A glycine at the end of a helix, its backbone unshielded by any side chain, marks this site on a sigma-70 region 4 subfamily protein from Bacillota. The binder is an antibody Fv, numbered sequentially along each chain. All structures and binding effects described here are computed, and none is an experimental finding.

Target: MTDDILYRRYLGGDEDSLSALMERHGDKLTLYLDGCLHDLHESEDLMIEVFAYLIAKQPRIRDGGFRAYLYRSARRPTASAPRCGNTTGRAAGLGSC

Starting design: VH: QVQLLESGAVLARPGTSVKISCKASGFDITKYVMHWVKQRPGQGLEWIGGNRPKTGQPMYDPKFQGRVTITADTSTSTVFMELSSLRSEDTAVYYCAREEDGTLAYWGQGTLVTVSS VL: DIQMTQSPSSLSASVGDRVTITCKASQDINDWLSWYQQKPEKAPKSLIYYTNKLQDGVPSRFSGSGSGTDYTLTISSLQPEDFATYYCLQLLSYPFTFGGGTKVEIK

Backbone model:
């Protein structure tokens, strides 16, 4: 089942479909962020915050765009500290995409 | 097997309230967002709002905000729409619908609400 | 709010004709567009979701296309049972908004 189908099911009310997306992408996203932040704990927190944003805002994402949206959301700089990868500048807009 | 059965037609006076229901069968209502859609006689479809029964989260069109309340009772698999301060322009058929795959995939039969002077 | 402008408001066509109906959104809706058919005294029926995906049981003469702000429903060869009013709906953001409808009548 594709990411697009799972996410549309989540938007349509199926909470288990979001859990499936987090299971599929969570570790990979965390490892990607750890490559940037060099802090696994911070990377796990950021990954969790990205999925919490999906719960809070339920953004409609173009088909084929879920993975890119997820990674863009995780890399978005904070409002007060421009982020350039491997710094303490978490995405200021975490939960803002 | 999926069915949405709405409550019967209502005749109401202006200024009163109406509460109509949508009974779901053949599926678990807590896995779906449920919506209400209005259609005045001879006119088009208008989205009113919805409810995510798993969390209880409602959504409303601002045009109805403050007059409409959409709730769900998961124990009876039923979604409700209550509309208050009824006016003549509230005379319409009201449909419940289940969202799935980026569409309103299943619809109730509609409930006629008539507001008369 | 996203406004949906549907055209034409009505049309007359013969059996076998190719029919096109358009919806224009006031902003990019990222393909979050669905189409519905409604016959008199009946609930709407979902035809197409996410711009171009056919709902189960919908005949292949129905197709959807478009992107950005411009979306089209096409009936390749109109049949007698296709007499209905057709609506688009954007599902990009709340409030969800329908187009004004297109009544298709047989000439």
């Amino acid at each position: 089942m594709t990411d697009d189908i799972l996410y549309r099911r989540y938007l349509g009310g199926d909470e288990d479909s979001l859990s499936a997306l987090m299971e599929r992408h969570g570790d990979k996203l965390t490892l990607y962020l750890d490559g940037c932040l060099h802090d696994l704990h911070e990377s796990e927190d950021l990954m969790i915050e990205v999925f919490a944003y999906l719960i809070a805002k339920q953004p409609r994402i173009r088909d084929g765009g879920f993975r890119a949206y997820l990674y863009r959301s995780a890399r978005r700089p904070t409002a007060s500290a421009p982020r350039c990868g491997n710094t303490t500048g978490r995405a200021a807009g975490l939960g803002s995409c | 097997q999926v069915q949405l059965l709405e409550s019967g037609a209502v005749l109401a006076r202006p200024g009163t309230s109406v509460k109509i229901s949508c009974k779901a069968s053949g599926f678990d209502i807590t896995k779906y967002v449920m919506h209400w859609v209005k259609q005045r006689p001879g006119q088009g479809l208008e989205w009113i709002g919805g409810n995510r029964p798993k969390t209880g989260q409602p959504m409303y069109d601002p045009k109805f905000q403050g007059r409409v309340t959409i709730t769900a009772d998961t124990s009876t698999s039923t979604v409700f729409m209550e509309l208050s301060s009824l006016r003549s322009e509230d005379t319409a058929v009201y449909y419940c619908a289940r969202e799935e795959d980026g569409t309103l995939a299943y619809w109730g039969q509609g409930t006629l609400v008539t507001v008369s002077s | 709010d996203i406004q949906m402008t549907q055209s034409p408001s009505s049309l007359s066509a013969s059996v076998g004709d190719r029919v096109t109906i358009t919806c224009k959104a006031s902003q990019d809706i990222n393909d979050w567009l669905s189409w519905y058919q409604q016959k008199p005294e009946k609930a709407p029926k979902s035809l197409i979701y996410y711009t171009n995906k056919l709902q189960d049981g919908v005949p292949s003469r129905f197709s959807g296309s478009g992107s950005g702000t411009d979306y089209t429903l096409t009936i390749s060869s109109l049949q007698p049972e296709d007499f209905a009013t057709y609506y688009c709906l954007q599902l990009l953001s709340y409030p969800f908004t329908f187009g004004g409808g297109t009544k298709v009548e047989i000439k």

That glycine, target Gly12, lies against heavy Val33 and Glu99. The heavy chain also reaches target Glu15 and Gln58, while the light chain meets helical Arg8 and Leu11 and the loop from Arg60 to Asp63. Each variant is built on and compared with the best design so far, called the working design.

The heavy Pro53Val/Lys54Arg variant is predicted to outperform the starting design in binding. In CDR-H2, position 53 has no persistent target contact before or after, and Arg54 rests against target Glu15 as the lysine did. Heavy Arg52 gains packing with target Gln58, so replacing proline may let the loop settle differently, although the two mutations cannot be separated. Both enter the working design.

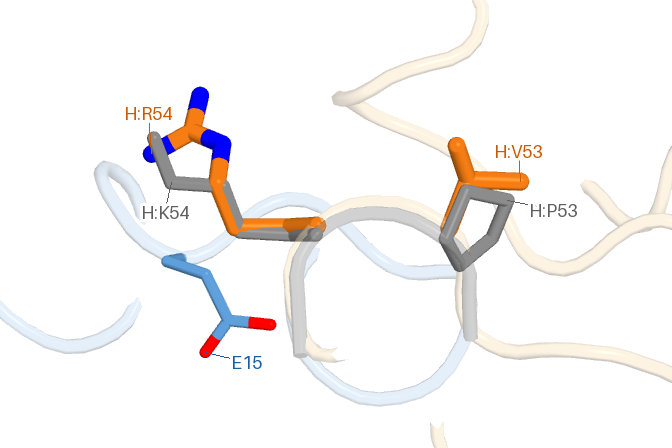
Heavy Pro53Val/Lys54Arg near target Glu15, with old side chains in gray, new ones in orange and target residues in blue. Each close-up shows one of several predicted models, with close polar atoms joined by dashes; the text goes by what most predictions agree on, which may be fewer bonds.

For the binder carrying light Asp31Asn/Tyr50Met/Phe96Leu, predicted association is strongly disfavored relative to the working design. No reliable binding arrangement emerges. Previously, Asp31 formed a salt bridge with target Arg62, Tyr50 lay against Arg62 and Asp63 and hydrogen-bonded to the Asp63 backbone, and Phe96 grazed Arg60. Removing a charge and two aromatic rings plausibly undermines the hold on this loop.

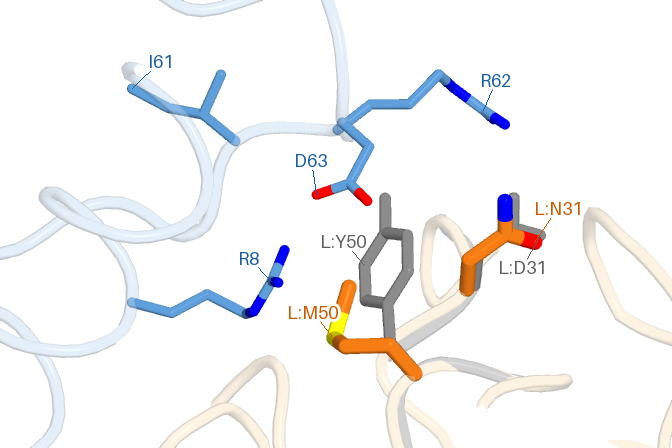
Light Tyr50Met and Asp31Asn, laid onto the earlier design's pose, with target Arg62 and Asp63.

Against the working design, heavy Gln57Glu/Asp101Asn with light Leu92Asp likely ties on predicted binding. Glu57 keeps the hydrogen bond to target Gln58, while positions 101 and 92 remain marginal, near target Arg8 and Arg60 respectively. Light Phe96 gains packing with Arg60 and light Lys53 loses its salt bridge to target Asp63, changes that may offset each other. The variant is not retained.

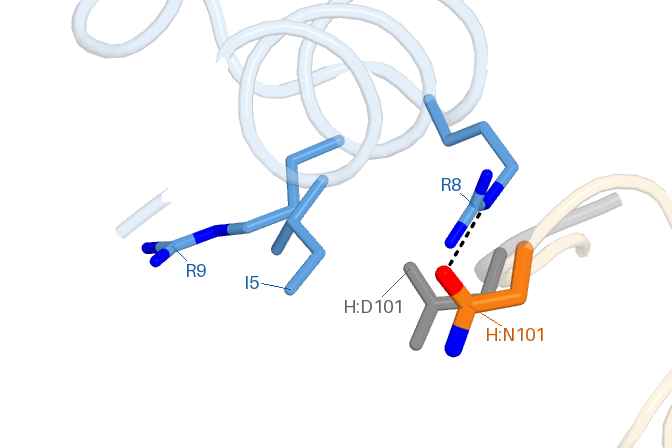
Heavy Asp101Asn with target Ile5, Arg8 and Arg9.

The modelled effect of heavy Val33Tyr/Gln57Glu with light Leu92Asp on binding is severely detrimental. The complex cannot be placed with confidence. Because the latter two mutations were tolerated in the preceding variant, suspicion falls on Val33Tyr. This CDR-H1 valine fits against target Gly12 and shares a backbone hydrogen bond with it, a close approach that a bulky ring could obstruct.

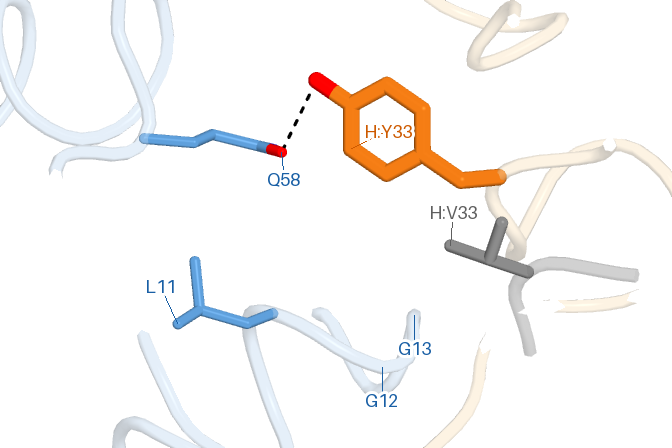
Heavy Val33Tyr with target Leu11, Gly12, Gly13 and Gln58.

The heavy Val33Gln/Thr55Asn form is predicted to grip the target far less tightly. It too lacks a dependable pose. Thr55 only brushed target Glu15, so the likelier cause is the exchange of a compact, nonpolar valine for a longer, polar side chain beside target Gly12.

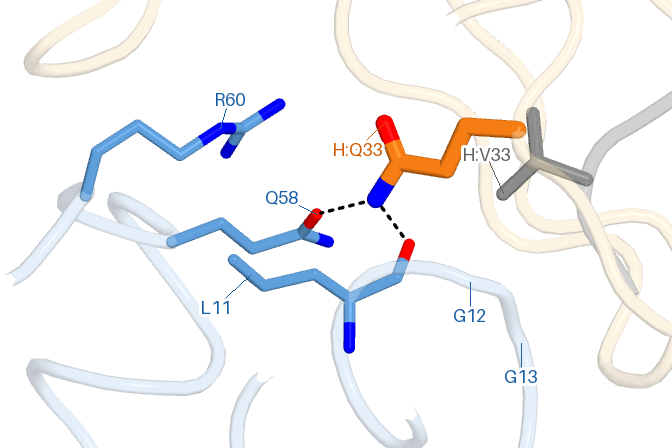
Heavy Val33Gln with target Leu11, Gly12, Gly13, Gln58 and Arg60.

The light Trp32Tyr variant falls far short of the working design in predicted binding. The CDR-L1 tryptophan spanned target Arg8, Leu11, Arg60 and Ile61, and with tyrosine no convincing complex is obtained. The smaller ring may cover this patch inadequately in the present background, but there are no new contacts with which to check that idea.

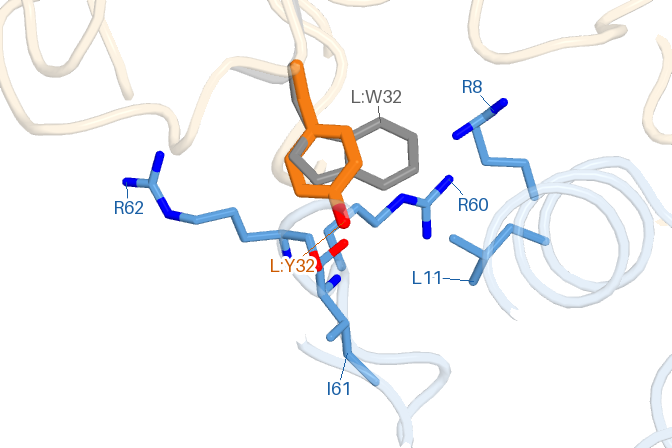
Light Trp32Tyr, laid onto the earlier design's pose, with target Arg8, Leu11, Arg60 and Ile61.

With heavy Gly102Ala and light Leu92Asp/Ser93Gly, computed association is favored over the working design. The mutated residues' own contacts do not explain this: heavy position 102 still skims target Arg8, light 92 skims Arg60, and light 93 makes no lasting contact. Elsewhere, heavy Arg54 gains a salt bridge to target Asp16. Altered flexibility in both CDR3 loops, or added negative charge near the target's arginines, could contribute. All three mutations are carried forward.

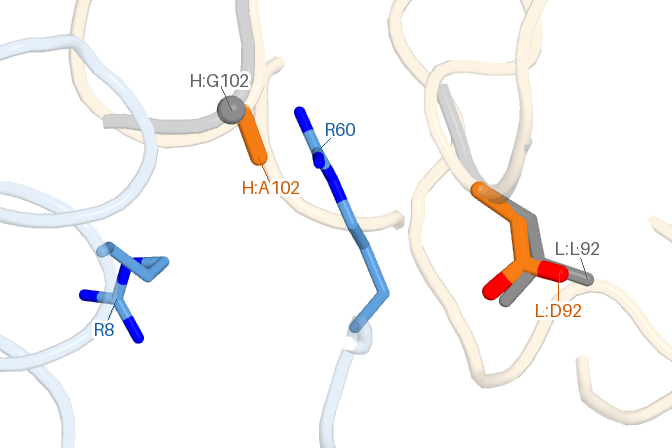
Heavy Gly102Ala and light Leu92Asp with target Arg8 and Arg60.

Compared with this working design, heavy Glu99Leu with light Trp32Tyr likely loses on predicted binding. Leu99, in CDR-H3, still touches target Gly12 but cannot maintain the glutamate's salt bridge to Arg60. Tyr32 keeps the hydrogen bond to the target Ile61 backbone and trades packing with Arg8 for packing with Ile61. Heavy Arg52 also loses its bond to the target Leu11 backbone. This variant alone cannot apportion the loss.

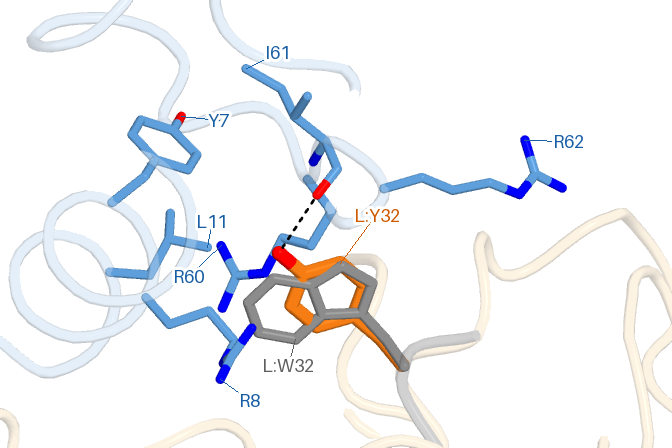
Light Trp32Tyr with target Arg8, Leu11, Arg60 and Ile61.

The predicted effect of heavy Val33Gln with light Trp32Glu is strongly unfavorable. Gln33 preserves the contacts with target Gly12 and adds a hydrogen bond to the Leu11 backbone. Glu32 pairs with target Arg8 but gives up Leu11 and the Ile61 backbone. Despite some gains nearby, salt bridges from heavy Asp101 to target Arg8 and from light Asp28 to target Arg62 disappear, as does light Tyr50's bond to the Asp63 backbone. New polar contacts appear to be poor compensation for an aromatic face over a partly hydrophobic patch.

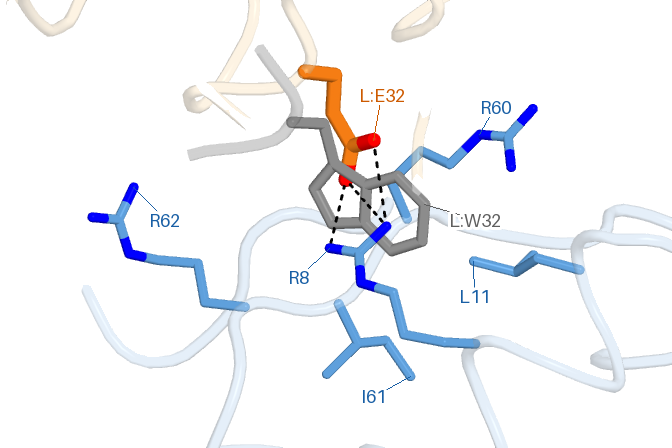
Light Trp32Glu with target Arg8, Leu11, Arg60, Ile61 and Arg62.

The light Trp32Tyr form of the current working design is expected to grip the target more tightly. Tyrosine retains the tryptophan's packing with target Arg8, Leu11 and Arg60 and its backbone hydrogen bond to Ile61, and also packs against Ile61. The same mutation fared very poorly before the CDR3 loops changed, so the preferred ring seems to depend on its surroundings. The result also implicates heavy Glu99Leu in the earlier paired loss, presumably through the missing Arg60 salt bridge. Tyr32 joins the working design.

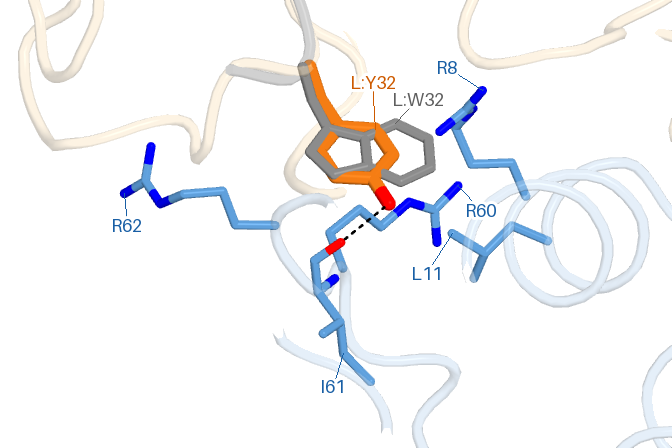
Light Trp32Tyr with target Arg8, Leu11, Arg60, Ile61 and Arg62.

The variant with heavy Tyr32Gly/Arg54His and light Leu91Ile markedly underperforms the working design in predicted binding. His54 stays against target Glu15, but this shorter, mostly neutral residue loses the Asp16 salt bridge. Light Ile91 keeps the backbone hydrogen bond to target Arg60, while light Tyr32 loses its packing with Arg8. Heavy position 32 remains peripheral to target Gly12 and Gly13, though glycine there could loosen CDR-H1.

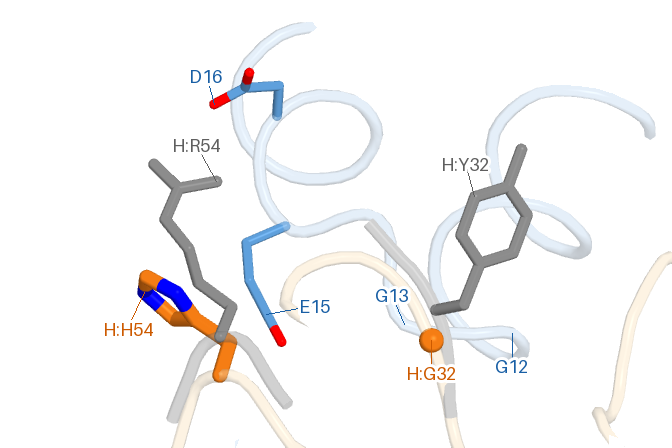
Heavy Arg54His and Tyr32Gly with target Gly12, Gly13, Glu15 and Asp16.

For heavy Tyr32Asn with light Asp31Asn/Leu91Thr, modelled association is heavily disfavored. Neutral Asn31 no longer engages target Arg62, and heavy Glu99 loses its salt bridge to Arg60, although Thr91 still bonds to Arg60 through its backbone. Heavy Asn32, like the tyrosine, hardly meets target Gly12 and Gly13. Weaker charge pairing with the arginines is a plausible cause, but no single mutation is isolated.

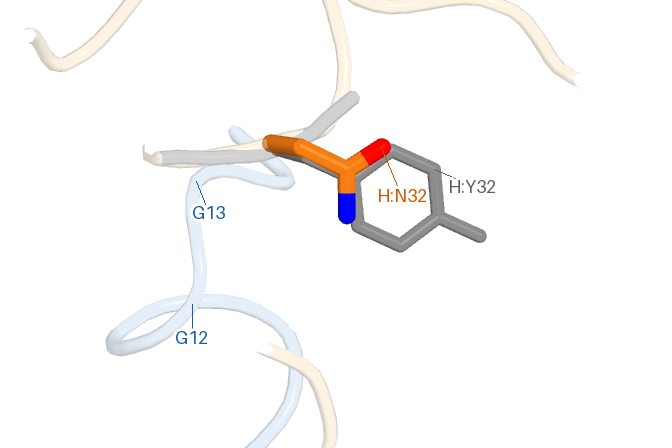
Heavy Tyr32Asn with target Gly12 and Gly13.

Against the working design, heavy Val33Pro/Arg54Met with light Leu91Tyr likely loses by a wide margin on predicted binding. No trustworthy pose is found. Proline lacks the backbone NH with which position 33 could bond to target Gly12, methionine cannot form a salt bridge to Asp16, and tyrosine adds bulk where Leu91 approaches Arg60. Any of these could be responsible.

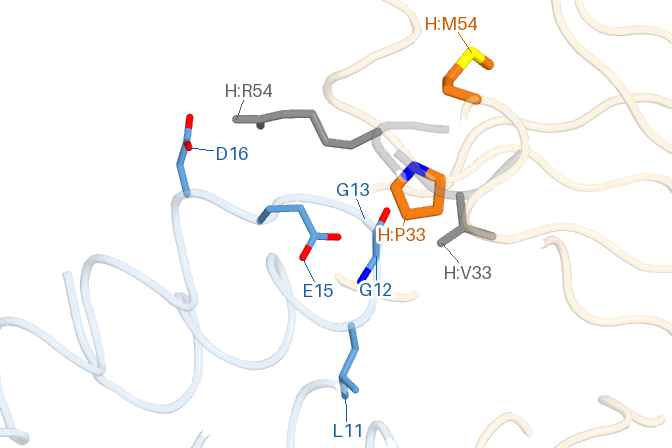
Heavy Val33Pro/Arg54Met, laid onto the earlier design's pose, with target Gly12, Glu15 and Asp16.

The computed effect of heavy Thr30Ser on binding is neutral. Both residues have only a glancing contact with target Gly13, so the lost methyl group probably does little at this edge of CDR-H1. Thr30 is kept.

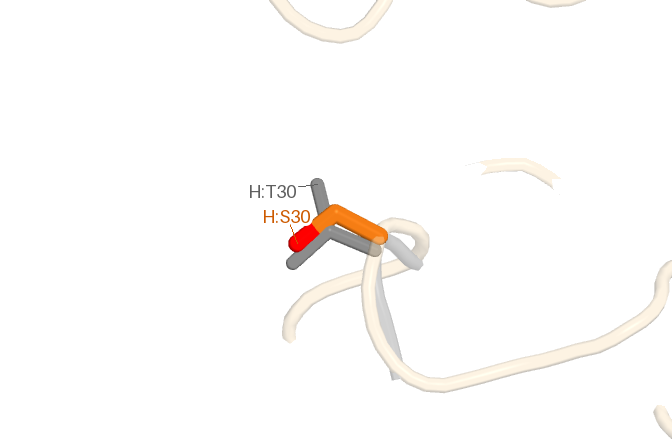
Heavy Thr30Ser, with no target residue close enough to be drawn.

The form carrying heavy Arg52Asp and light Tyr50Ile/Tyr94Glu is predicted to hold the target much less tightly. Arg52 had hydrogen-bonded to the backbone of target Tyr10 and Leu11, packed against Tyr10, Gly13 and Gln58, and paired with Glu15. The binder now adopts a different pose, in which Asp52 pairs with target Arg60. Ile50 loses target Asp63, and position 94, formerly at the fringe of Gln58 and Arg60, bonds to target Lys57. The charge reversal beside Glu15 may help drive the shift.

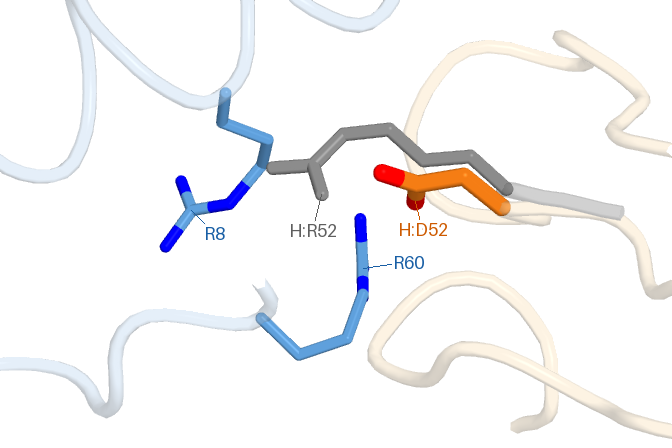
Heavy Arg52Asp, with the old binder laid onto the new pose, near target Arg8 and Arg60.

The variant with heavy Val33Tyr and light Asp31Asn/Tyr32Trp ranks far below the working design in predicted binding. Its placement is uncertain. It enlarges the residue facing target Gly12, removes a charge partner of Arg62 and reverses the favorable ring exchange beside Leu11, so several penalties may combine.

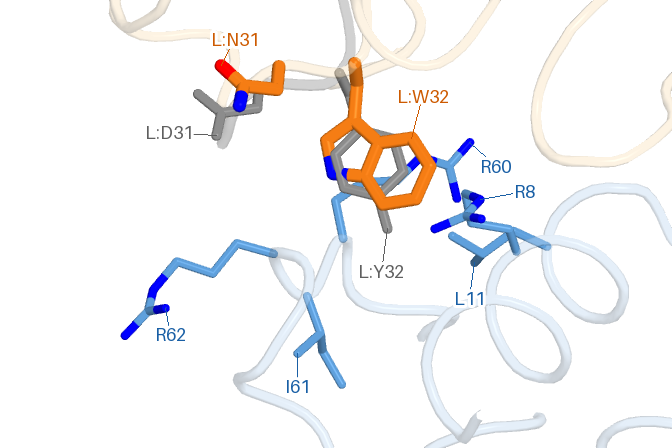
Light Asp31Asn/Tyr32Trp with target Arg8, Leu11, Arg60, Ile61 and Arg62.

For the binder carrying heavy Asp101Glu, predicted association is on par with the working design. The longer side chain keeps the salt bridge to target Arg8, adds one to Arg9 and packs against both. Meanwhile, light Tyr50 gains packing with Arg8 and light Tyr32 loses it. That rearrangement, or solvent exposure of the new ion pair, may explain the absence of a net gain. Asp101 is kept.

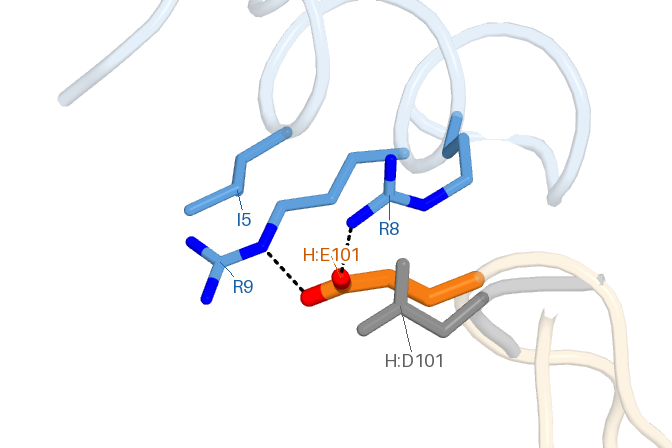
Heavy Asp101Glu with target Ile5, Arg8 and Arg9.

The best design overall combines heavy Pro53Val/Lys54Arg/Gly102Ala with light Trp32Tyr/Leu92Asp/Ser93Gly. Its predicted binding is far better than that of the start, and its interface is modelled with confidence.

Final design: VH: QVQLLESGAVLARPGTSVKISCKASGFDITKYVMHWVKQRPGQGLEWIGGNRVRTGQPMYDPKFQGRVTITADTSTSTVFMELSSLRSEDTAVYYCAREEDATLAYWGQGTLVTVSS VL: DIQMTQSPSSLSASVGDRVTITCKASQDINDYLSWYQQKPEKAPKSLIYYTNKLQDGVPSRFSGSGSGTDYTLTISSLQPEDFATYYCLQLDGYPFTFGGGTKVEIK

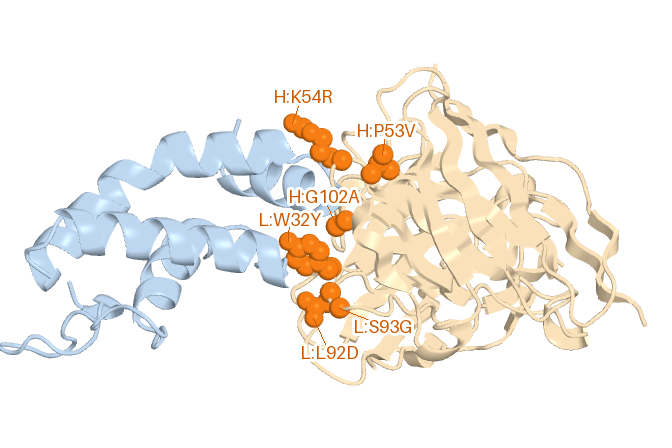
The whole final complex, with the target in pale blue, the binder in pale orange and side chains that differ from the start as orange spheres.

The predictions favor a binder that approaches the target backbone closely and matches the charges on either side. Compact heavy Val33 suits target Gly12, and every variant replacing it fares much worse, though always alongside other mutations. Heavy Arg52 and Arg54 provide long, positive side chains for target Glu15 and Asp16, with Arg52 also bonding to the helix backbone. The target's arginines are met by acids: heavy Glu99 at Arg60, heavy Asp101 at Arg8, and light Asp28 and Asp31 at Arg62. Light position 32 calls for an aromatic ring over target Leu11 and Ile61, preferably tyrosine once the CDR3 mutations are present, while light Tyr50 and the Leu91 backbone secure the adjoining target loop.

Heavy positions 30, 57 and 101 appear to tolerate conservative changes. The predictions argue against bulk or proline at heavy 33, neutralizing heavy Glu99 or light Asp31, removing the positive charges of CDR-H2, and trading aromatic packing for an extra salt bridge.